# Reading a nanobody interface on ABRACL

A helix serine, flanked by a phenylalanine and a pair of aspartates, marks this site on the Costars family protein ABRACL from Xenopus laevis. The binder is a nanobody. Nothing here is measured: every structure and outcome is a computed prediction.

Target: MNVDHEVNLLVGEIRRLGSKGNDGKFSVKFGVLFSDDKCANLFEALVGTLKAAKKRKIITYQGELLLQGVHDNVDIVLLQD

Starting nanobody: QLQLVESGGGLVQAGGSMRLSCAASGTLSIYSAGWHRQAPGKQRELVARIFSEYTRYDDSVKGRFTISRDNTKNTVYLQMNSLKVEDTAVYYCAARAKLPPGTPGRAPKYWGQGTQVTVSS

A model of the two together, with the target as the first chain:
Amino acid sequence: MNVDHEVNLLVGEIRRLGSKGNDGKFSVKFGVLFSDDKCANLFEALVGTLKAAKKRKIITYQGELLLQGVHDNVDIVLLQD
Amino acid sequence: QLQLVESGGGLVQAGGSMRLSCAASGTLSIYSAGWHRQAPGKQRELVARIFSEYTRYDDSVKGRFTISRDNTKNTVYLQMNSLKVEDTAVYYCAARAKLPPGTPGRAPKYWGQGTQVTVSS
Repeated sequence: MNVDHEVNLLVGEIRRLGSKGNDGKFSVKFGVLFSDDKCANLFEALVGTLKAAKKRKIITYQGELLLQGVHDNVDIVLLQD
Repeated sequence: QLQLVESGGGLVQAGGSMRLSCAASGTLSIYSAGWHRQAPGKQRELVARIFSEYTRYDDSVKGRFTISRDNTKNTVYLQMNSLKVEDTAVYYCAARAKLPPGTPGRAPKYWGQGTQVTVSS
């Protein structure tokens, strides 16, 4: 699956699973994405897709690593619309 | 590994309430869990999910059903209020075990045997 397609799917999943904050941006915990069964089927390597989306400035999150059980509470923030 | 056993199903009149329990046994804690249901002639559908304090519900049950968990008992609950005839189904608990922090990948999804809920008018 090409990375551009997975990043587009990721935006949809952040909107589906997340909530809009006071700043108007959707956000979702990493653990919520990782634990979701639809996300498990859509993304072969969710962390890789997240890193690619961050590099493209489509999302942001603090830090370099997203490890299940360690970083479950890291906010994945949708940057734009 | 996890073994899941549902309980609490039965017959209830429309407008009534019922609480389902899903007791997990084994050496691992629950990471994430959910309730699914399968009505006669239909595909199994997700009803509610829980991860940590985060919950999600199918639109057909929002405001009527509440999923919760008790980590000390390794148990997940589904409180069903204002029951309707269309809620009649076999209800299945599903869960993934918590793996050691940083483990690559996900634990397999485990299923219970199901419990029948019948709502009569």

Numbering is sequential along each chain and follows no antibody scheme. Every edit is made in the binder, on the best design so far, and judged against it. Edits carry forward only where stated.

## The interface rim

Problem: L28D in CDR1 and A107G in CDR3 replace residues with no lasting target contact. Do they make the modelled binder stickier?

Solution: Yes, it is predicted to be stickier, and both edits carry forward. Neither new residue settles against the target, so contacts do not explain the gain.

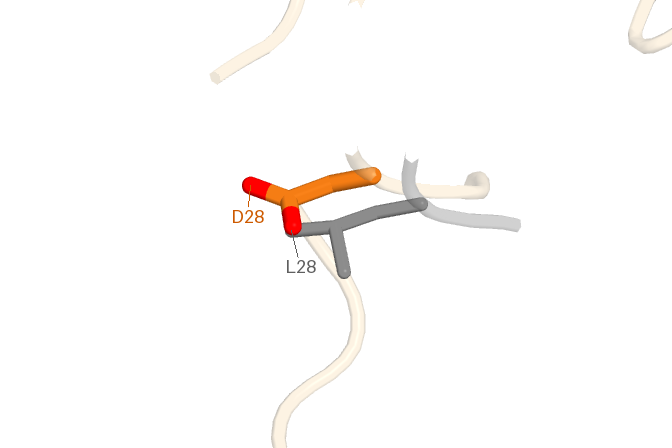
L28D is shown with no target residue in range; close-ups colour old side chains gray, new ones orange and target residues blue. Throughout, dashed lines are the polar contacts of just the one model drawn; the description keeps to bonds found in a majority of the models.

Problem: Assume R56N and T103A are introduced. In CDR2, R56 rests against target L17 and hydrogen-bonds to the backbone of target R16, close to its like charge. In CDR3, T103 bonds through its backbone to target Q68. Is binding predicted to drop?

Solution: No, it is predicted to stay level. N56 keeps the leucine contact and A103 the backbone bond. Relief from charge repulsion may offset the hydrogen bond lost at position 56.

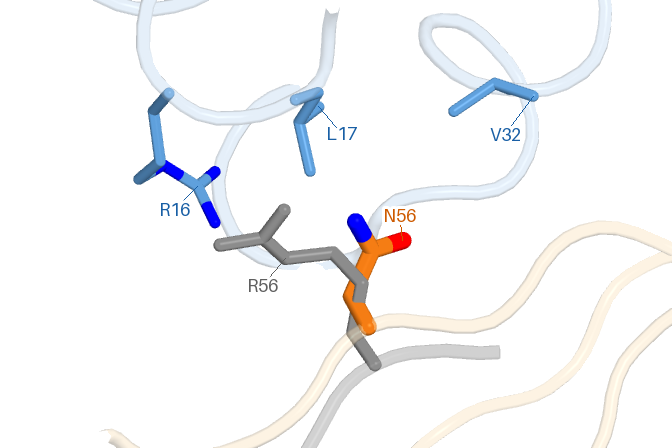
R56N is shown with target R16, L17 and V32.

Problem: G105 in CDR3 only grazes target F34 and Q68. Would G105V tighten or loosen the grip?

Solution: Loosen it greatly, by prediction. V105 grazes the same residues, while binder R49 loses its bond to the target S35 backbone and approaches positively charged target R16. Valine, which branches next to the backbone, may distort the loop.

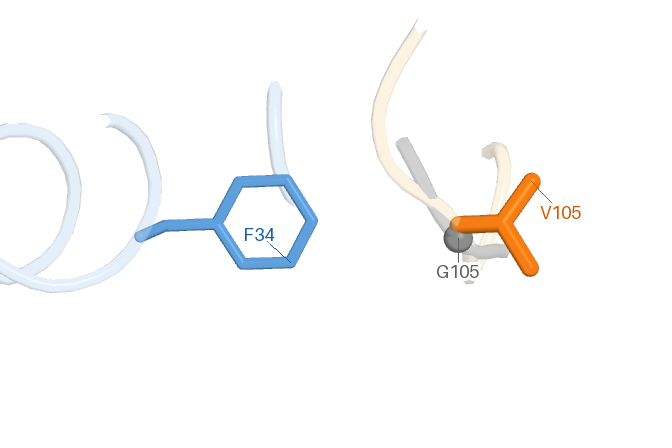
G105V is shown with target F34.

## Around the helix serine

Problem: In CDR2, R49 bonds to the target S35 backbone and forms a salt bridge with target D36, while R56 meets target R16 and L17. Do R49N and R56N leave the target bound more firmly?

Solution: No, less firmly in the prediction. N49 only skims the surface and N56 keeps just target L17, although binder H36 gains a bond to target D37. Asparagine is probably too short at position 49, though the edits are not separated here.

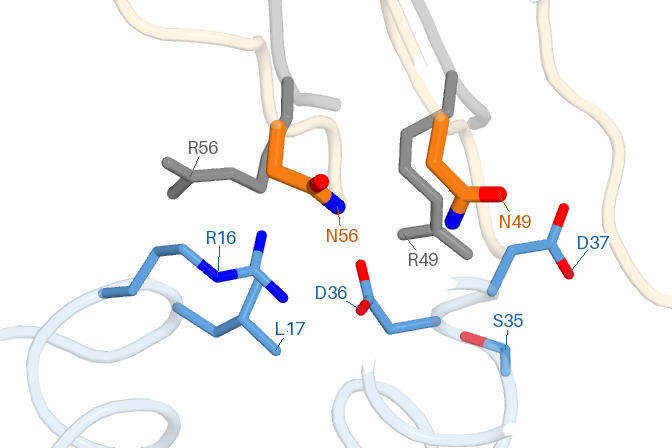
R49N and R56N appear with target R16, L17, S35, D36 and D37.

Problem: S32 in CDR1 brushes target S35. After S32A, does binding go down?

Solution: No, predicted binding stays level. A32 makes the same faint contact, suggesting that the hydroxyl adds little. Binder R49 trades its bond to the target S35 backbone for a salt bridge with target D37.

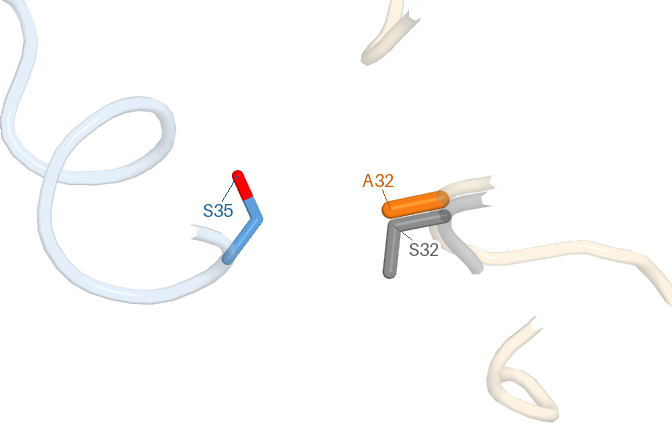
S32A is shown with target S35.

Problem: F51 in CDR2 lies against target G31, V32, S35 and D72. Does F51Y make the binder stickier?

Solution: No, the prediction is that it is probably less sticky. Y51 hydrogen-bonds to target D72, but binder R49 loses its bond to the target S35 backbone, and binder Y54 leaves target K29. Fitting the hydroxyl may displace these neighbours.

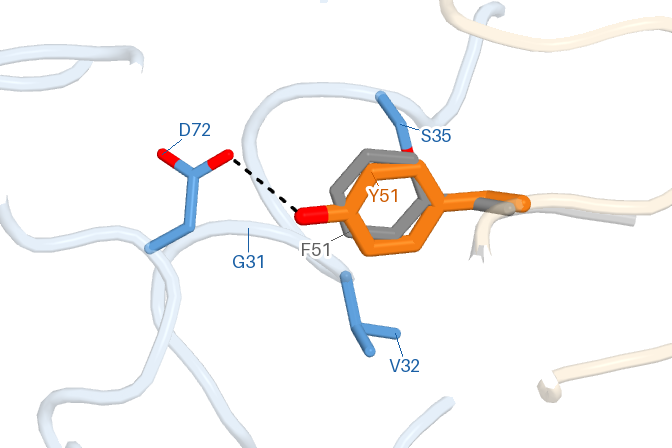
F51Y is shown with target G31, V32, S35 and D72.

Problem: Assume R49Y and E53D are introduced in CDR2. R49 engages target S35 and D36, and E53 has no stable contact. Is binding predicted to drop?

Solution: No, it is predicted to rise slightly, and both edits carry forward. Y49 gives up the salt bridge but presses against target S35, bonding to its side chain and backbone. D53 stays clear, while binder Y54 leaves target K29 and bonds to the target L17 backbone. Either edit could be responsible.

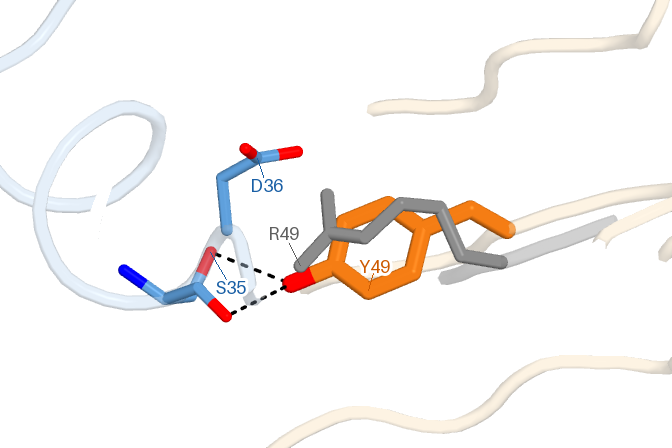
R49Y is shown with target S35 and D36.

## The aromatic face and CDR3

Problem: Y54 in CDR2 now bonds to the target L17 backbone and covers target V32. Would Y54M tighten or loosen the grip?

Solution: The predicted grip loosens greatly. M54 still covers the valine but loses the bond, despite new contacts from binder Y31 and Y49. The position seems to suit tyrosine's combination of ring and hydroxyl.

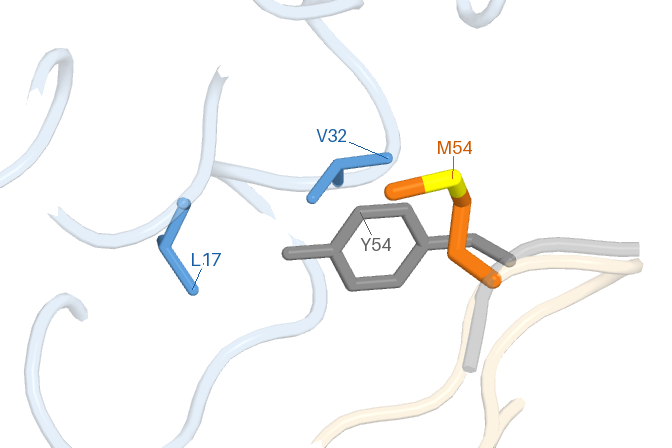
Y54M is shown with target L17 and V32.

Problem: F51 sits against target G31, V32 and S35, and G102 in CDR3 bonds backbone to backbone with target Q68. Do F51N and G102Y leave the target bound more firmly?

Solution: No, far less firmly by prediction, and the binder cannot be placed reliably. Lost aromatic packing, crowding at the former glycine, or both could be the cause.

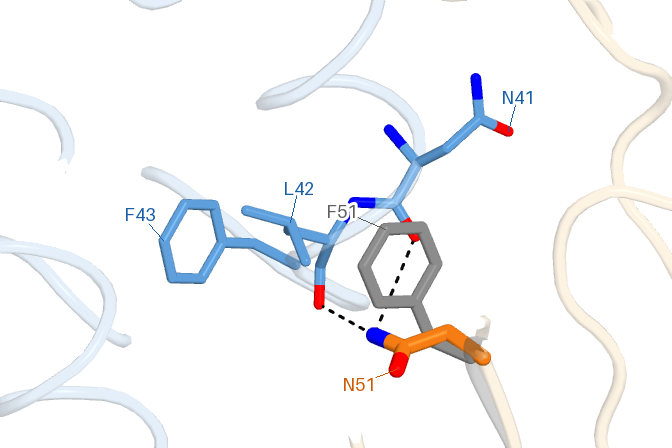
F51N is shown in an overlay with target N41, L42 and F43.

Problem: R106 in CDR3 bonds to the target F34 backbone and lies along target F34 and A40. After R106Y, does binding go down?

Solution: No, it is expected to stay level. Y106 reproduces those contacts, suggesting that reach and packing matter more here than positive charge.

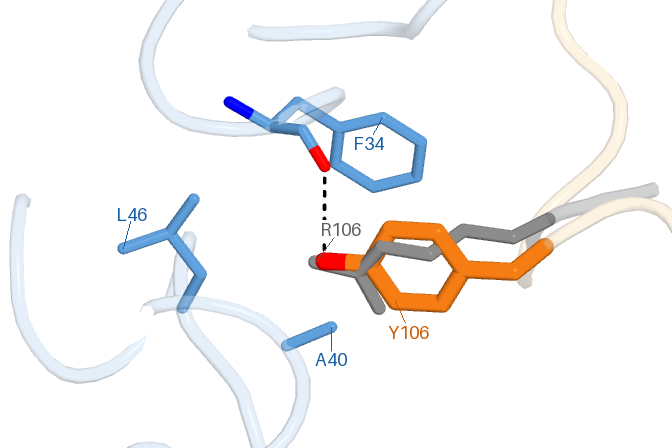
R106Y is shown with target F34, A40 and L46.

Problem: Y49 holds target S35, and the T103 backbone bonds to target Q68. Do Y49R and T103L make the binder stickier?

Solution: No, it is modelled as about equally sticky. R49 bonds to target S35 and regains the salt bridge with target D36. L103 keeps the backbone bond, as alanine does, so this side chain appears to matter little.

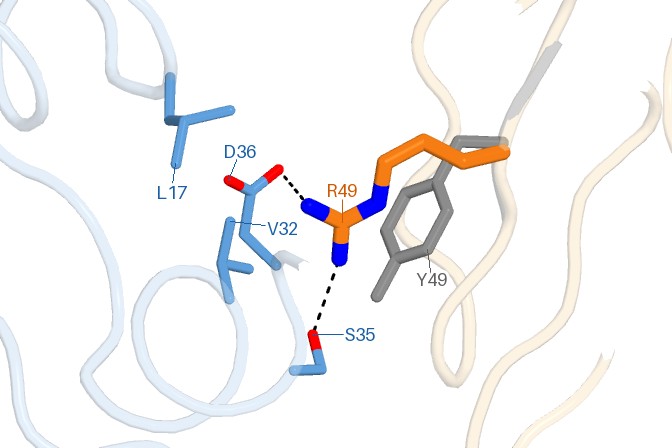
Y49R is shown with target L17, V32, S35 and D36.

Problem: Assume Y49R comes with G105M instead. Y49 holds target S35, and G105 lightly touches target F34 and Q68. Is binding predicted to drop?

Solution: No, it is predicted to stay level. R49 again pairs with target D36, and M105 makes only glancing contact. Valine's earlier penalty may therefore reflect branching more than size, although the surrounding sequences differ.

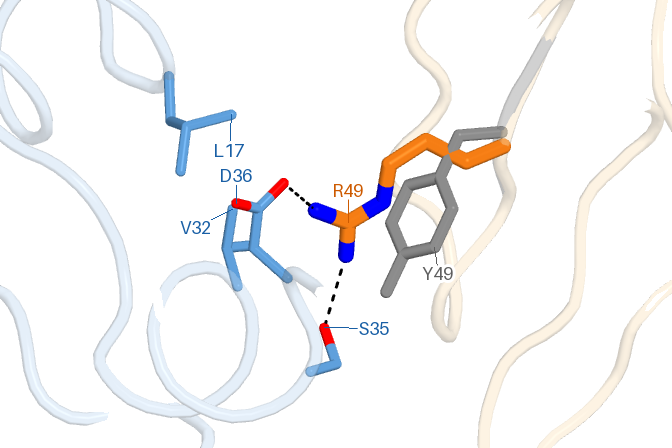
Y49R appears beside target L17, V32, S35 and D36.

Problem: Y54 meets target L17 and V32, and R106 meets target F34 and A40. Would Y54I with R106F tighten or loosen the grip?

Solution: Loosen it greatly, the prediction says, leaving no trustworthy bound arrangement. Both edits remove side-chain groups that hydrogen-bond to the target backbone, so either or both may contribute.

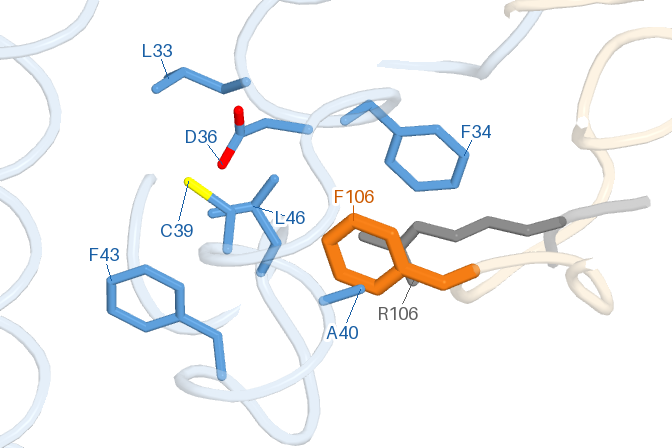
R106F is shown with target residues including F34, A40 and L46.

## The charged patches and their neighbours

Problem: Y49 rests on and bonds to target S35. Does Y49R alone leave the target bound more firmly?

Solution: Yes, slightly more firmly by prediction, and the edit carries forward. R49 bonds to target S35 and forms a salt bridge with target D36, while binder Y31 gains contact with target F34. Charge pairing plausibly gives arginine its edge. This also points to E53D as the useful half of the earlier pair with R49Y.

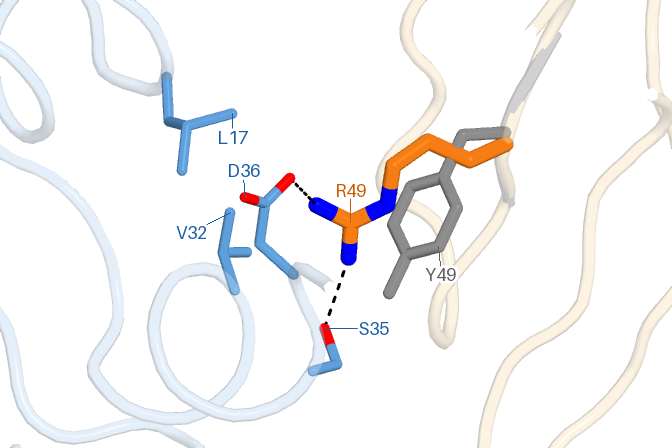
Y49R is drawn among target L17, V32, S35 and D36.

Problem: R56 leans on target R16 and L17, while K98 in CDR3 has no lasting contact. After R56N and K98R, does binding go down?

Solution: No, computed binding stays level. N56 only brushes target R16, R98 finds no partner, and binder R49 adds a bond to the target S35 backbone. Lost contact and reduced repulsion may again cancel.

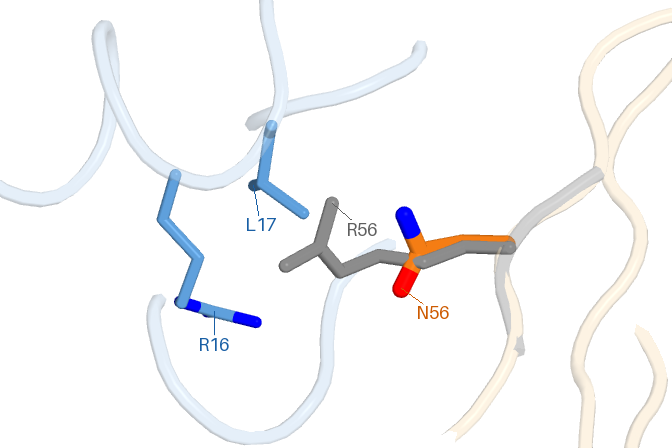
R56N is shown with target R16 and L17.

Problem: R96 in CDR3 forms a salt bridge with target D37, and G102 bonds to the target Q68 backbone. Do R96K and G102Y make the binder stickier?

Solution: No, it is predicted to be far less sticky, with no dependable placement. Lysine keeps the charge, and both designs containing G102Y fare badly. That casts suspicion on replacing the glycine, but no design isolates it.

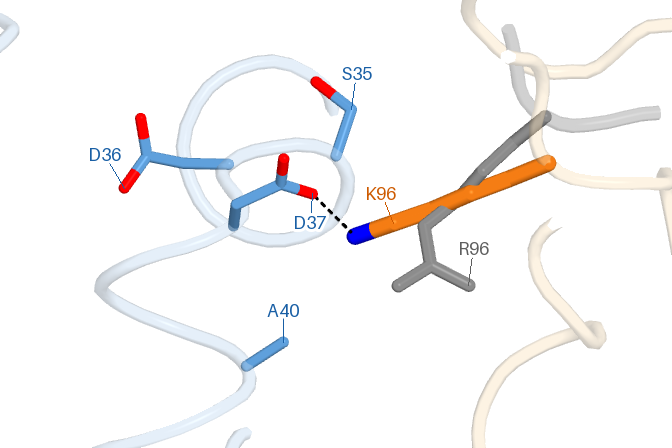
R96K is shown with target S35, D36, D37 and A40.

Problem: Assume F51R and R106I are introduced. F51 covers target G31, V32, S35 and D72, and R106 engages target F34 and A40. Is binding predicted to drop?

Solution: Yes, it is predicted to drop sharply, and the new contacts are too uncertain to read. Putting a charge in place of the ring and losing the hydrogen bond at position 106 are both plausible costs.

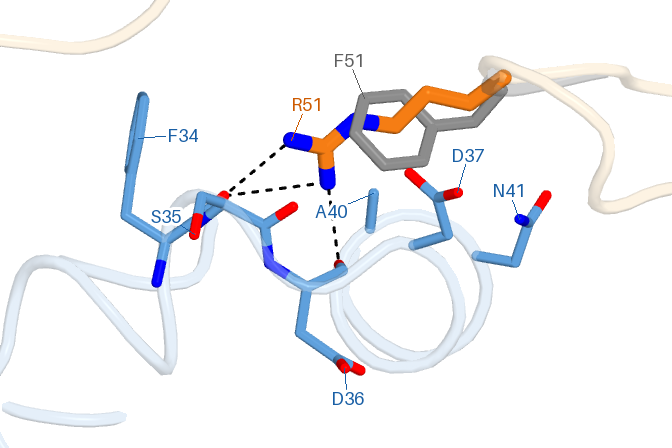
F51R is shown in an overlay with target residues including F34, S35, D36 and D37.

## The loops behind the contacts

Problem: D53 stays off the target, while R56 meets target R16 and L17. Would D53E with R56N tighten or loosen the grip?

Solution: The modelled grip loosens. E53 remains unengaged, N56 only grazes target L17, and binder Y54 swaps its bond to that leucine's backbone for contact with target K29. Since some other pairs tolerate R56N, the shorter aspartate may help by positioning binder Y54.

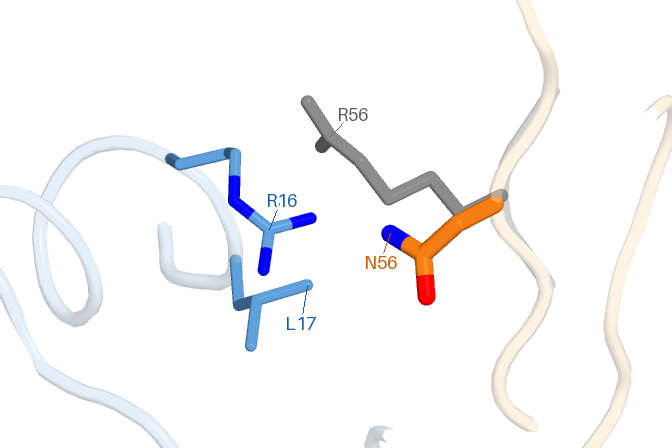
R56N appears beside target R16 and L17.

Problem: G107 in CDR3 makes no stable target contact. Does G107A leave the target bound more firmly?

Solution: No, it is predicted to be bound less firmly. A107 also stays clear, but binder R56 loses target R16, even as binder Y31 gains target D72. Glycine may permit a loop shape that alanine resists, consistent with a role for A107G in the first gain.

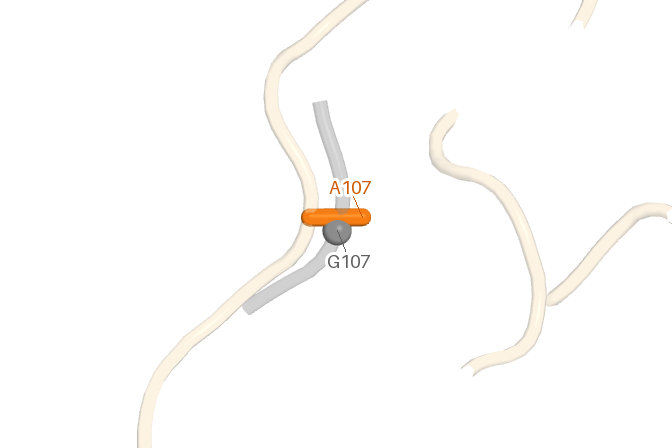
G107A is shown with no target residue near enough to draw.

## What this target wants

The best design overall comes from the lone Y49R edit. It differs from the start by L28D, E53D and A107G, none of which contacts the target steadily. It is predicted to bind far better than the start, with moderate confidence in the modelled interface.

Final nanobody: QLQLVESGGGLVQAGGSMRLSCAASGTDSIYSAGWHRQAPGKQRELVARIFSDYTRYDDSVKGRFTISRDNTKNTVYLQMNSLKVEDTAVYYCAARAKLPPGTPGRGPKYWGQGTQVTVSS

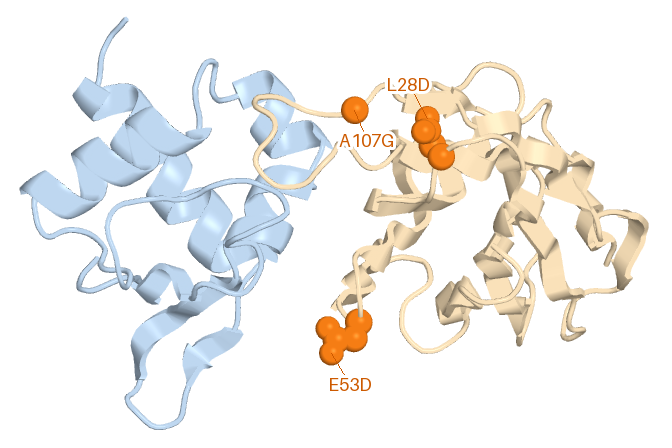
The final complex shows the target in pale blue and the binder in pale orange, with the L28D, E53D and A107G side chains as orange spheres.

The predictions favor aromatic binder residues around target V32, F34 and S35: Y31, a plain phenyl ring at F51, and Y54 with its bond to the target L17 backbone. The acidic patch suits positive partners, with binder R49 facing target D36 and binder R96 and K109 facing target D37. Tyrosine serves nearly as well at position 49.

In CDR3, the predictions favor arginine or tyrosine at position 106, both able to pack and donate a hydrogen bond. The binder backbone from P100 to T103 holds the target loop at Q68 and G69. Behind the contacts, binder G107 and probably D53 are preferred, while the contribution of D28 is never isolated.

The predictions argue against valine at binder position 105 and methionine at 54. Less directly, because the evidence comes from paired edits, they also discourage removing the ring at 51, shortening 49 to asparagine, or putting tyrosine in place of G102.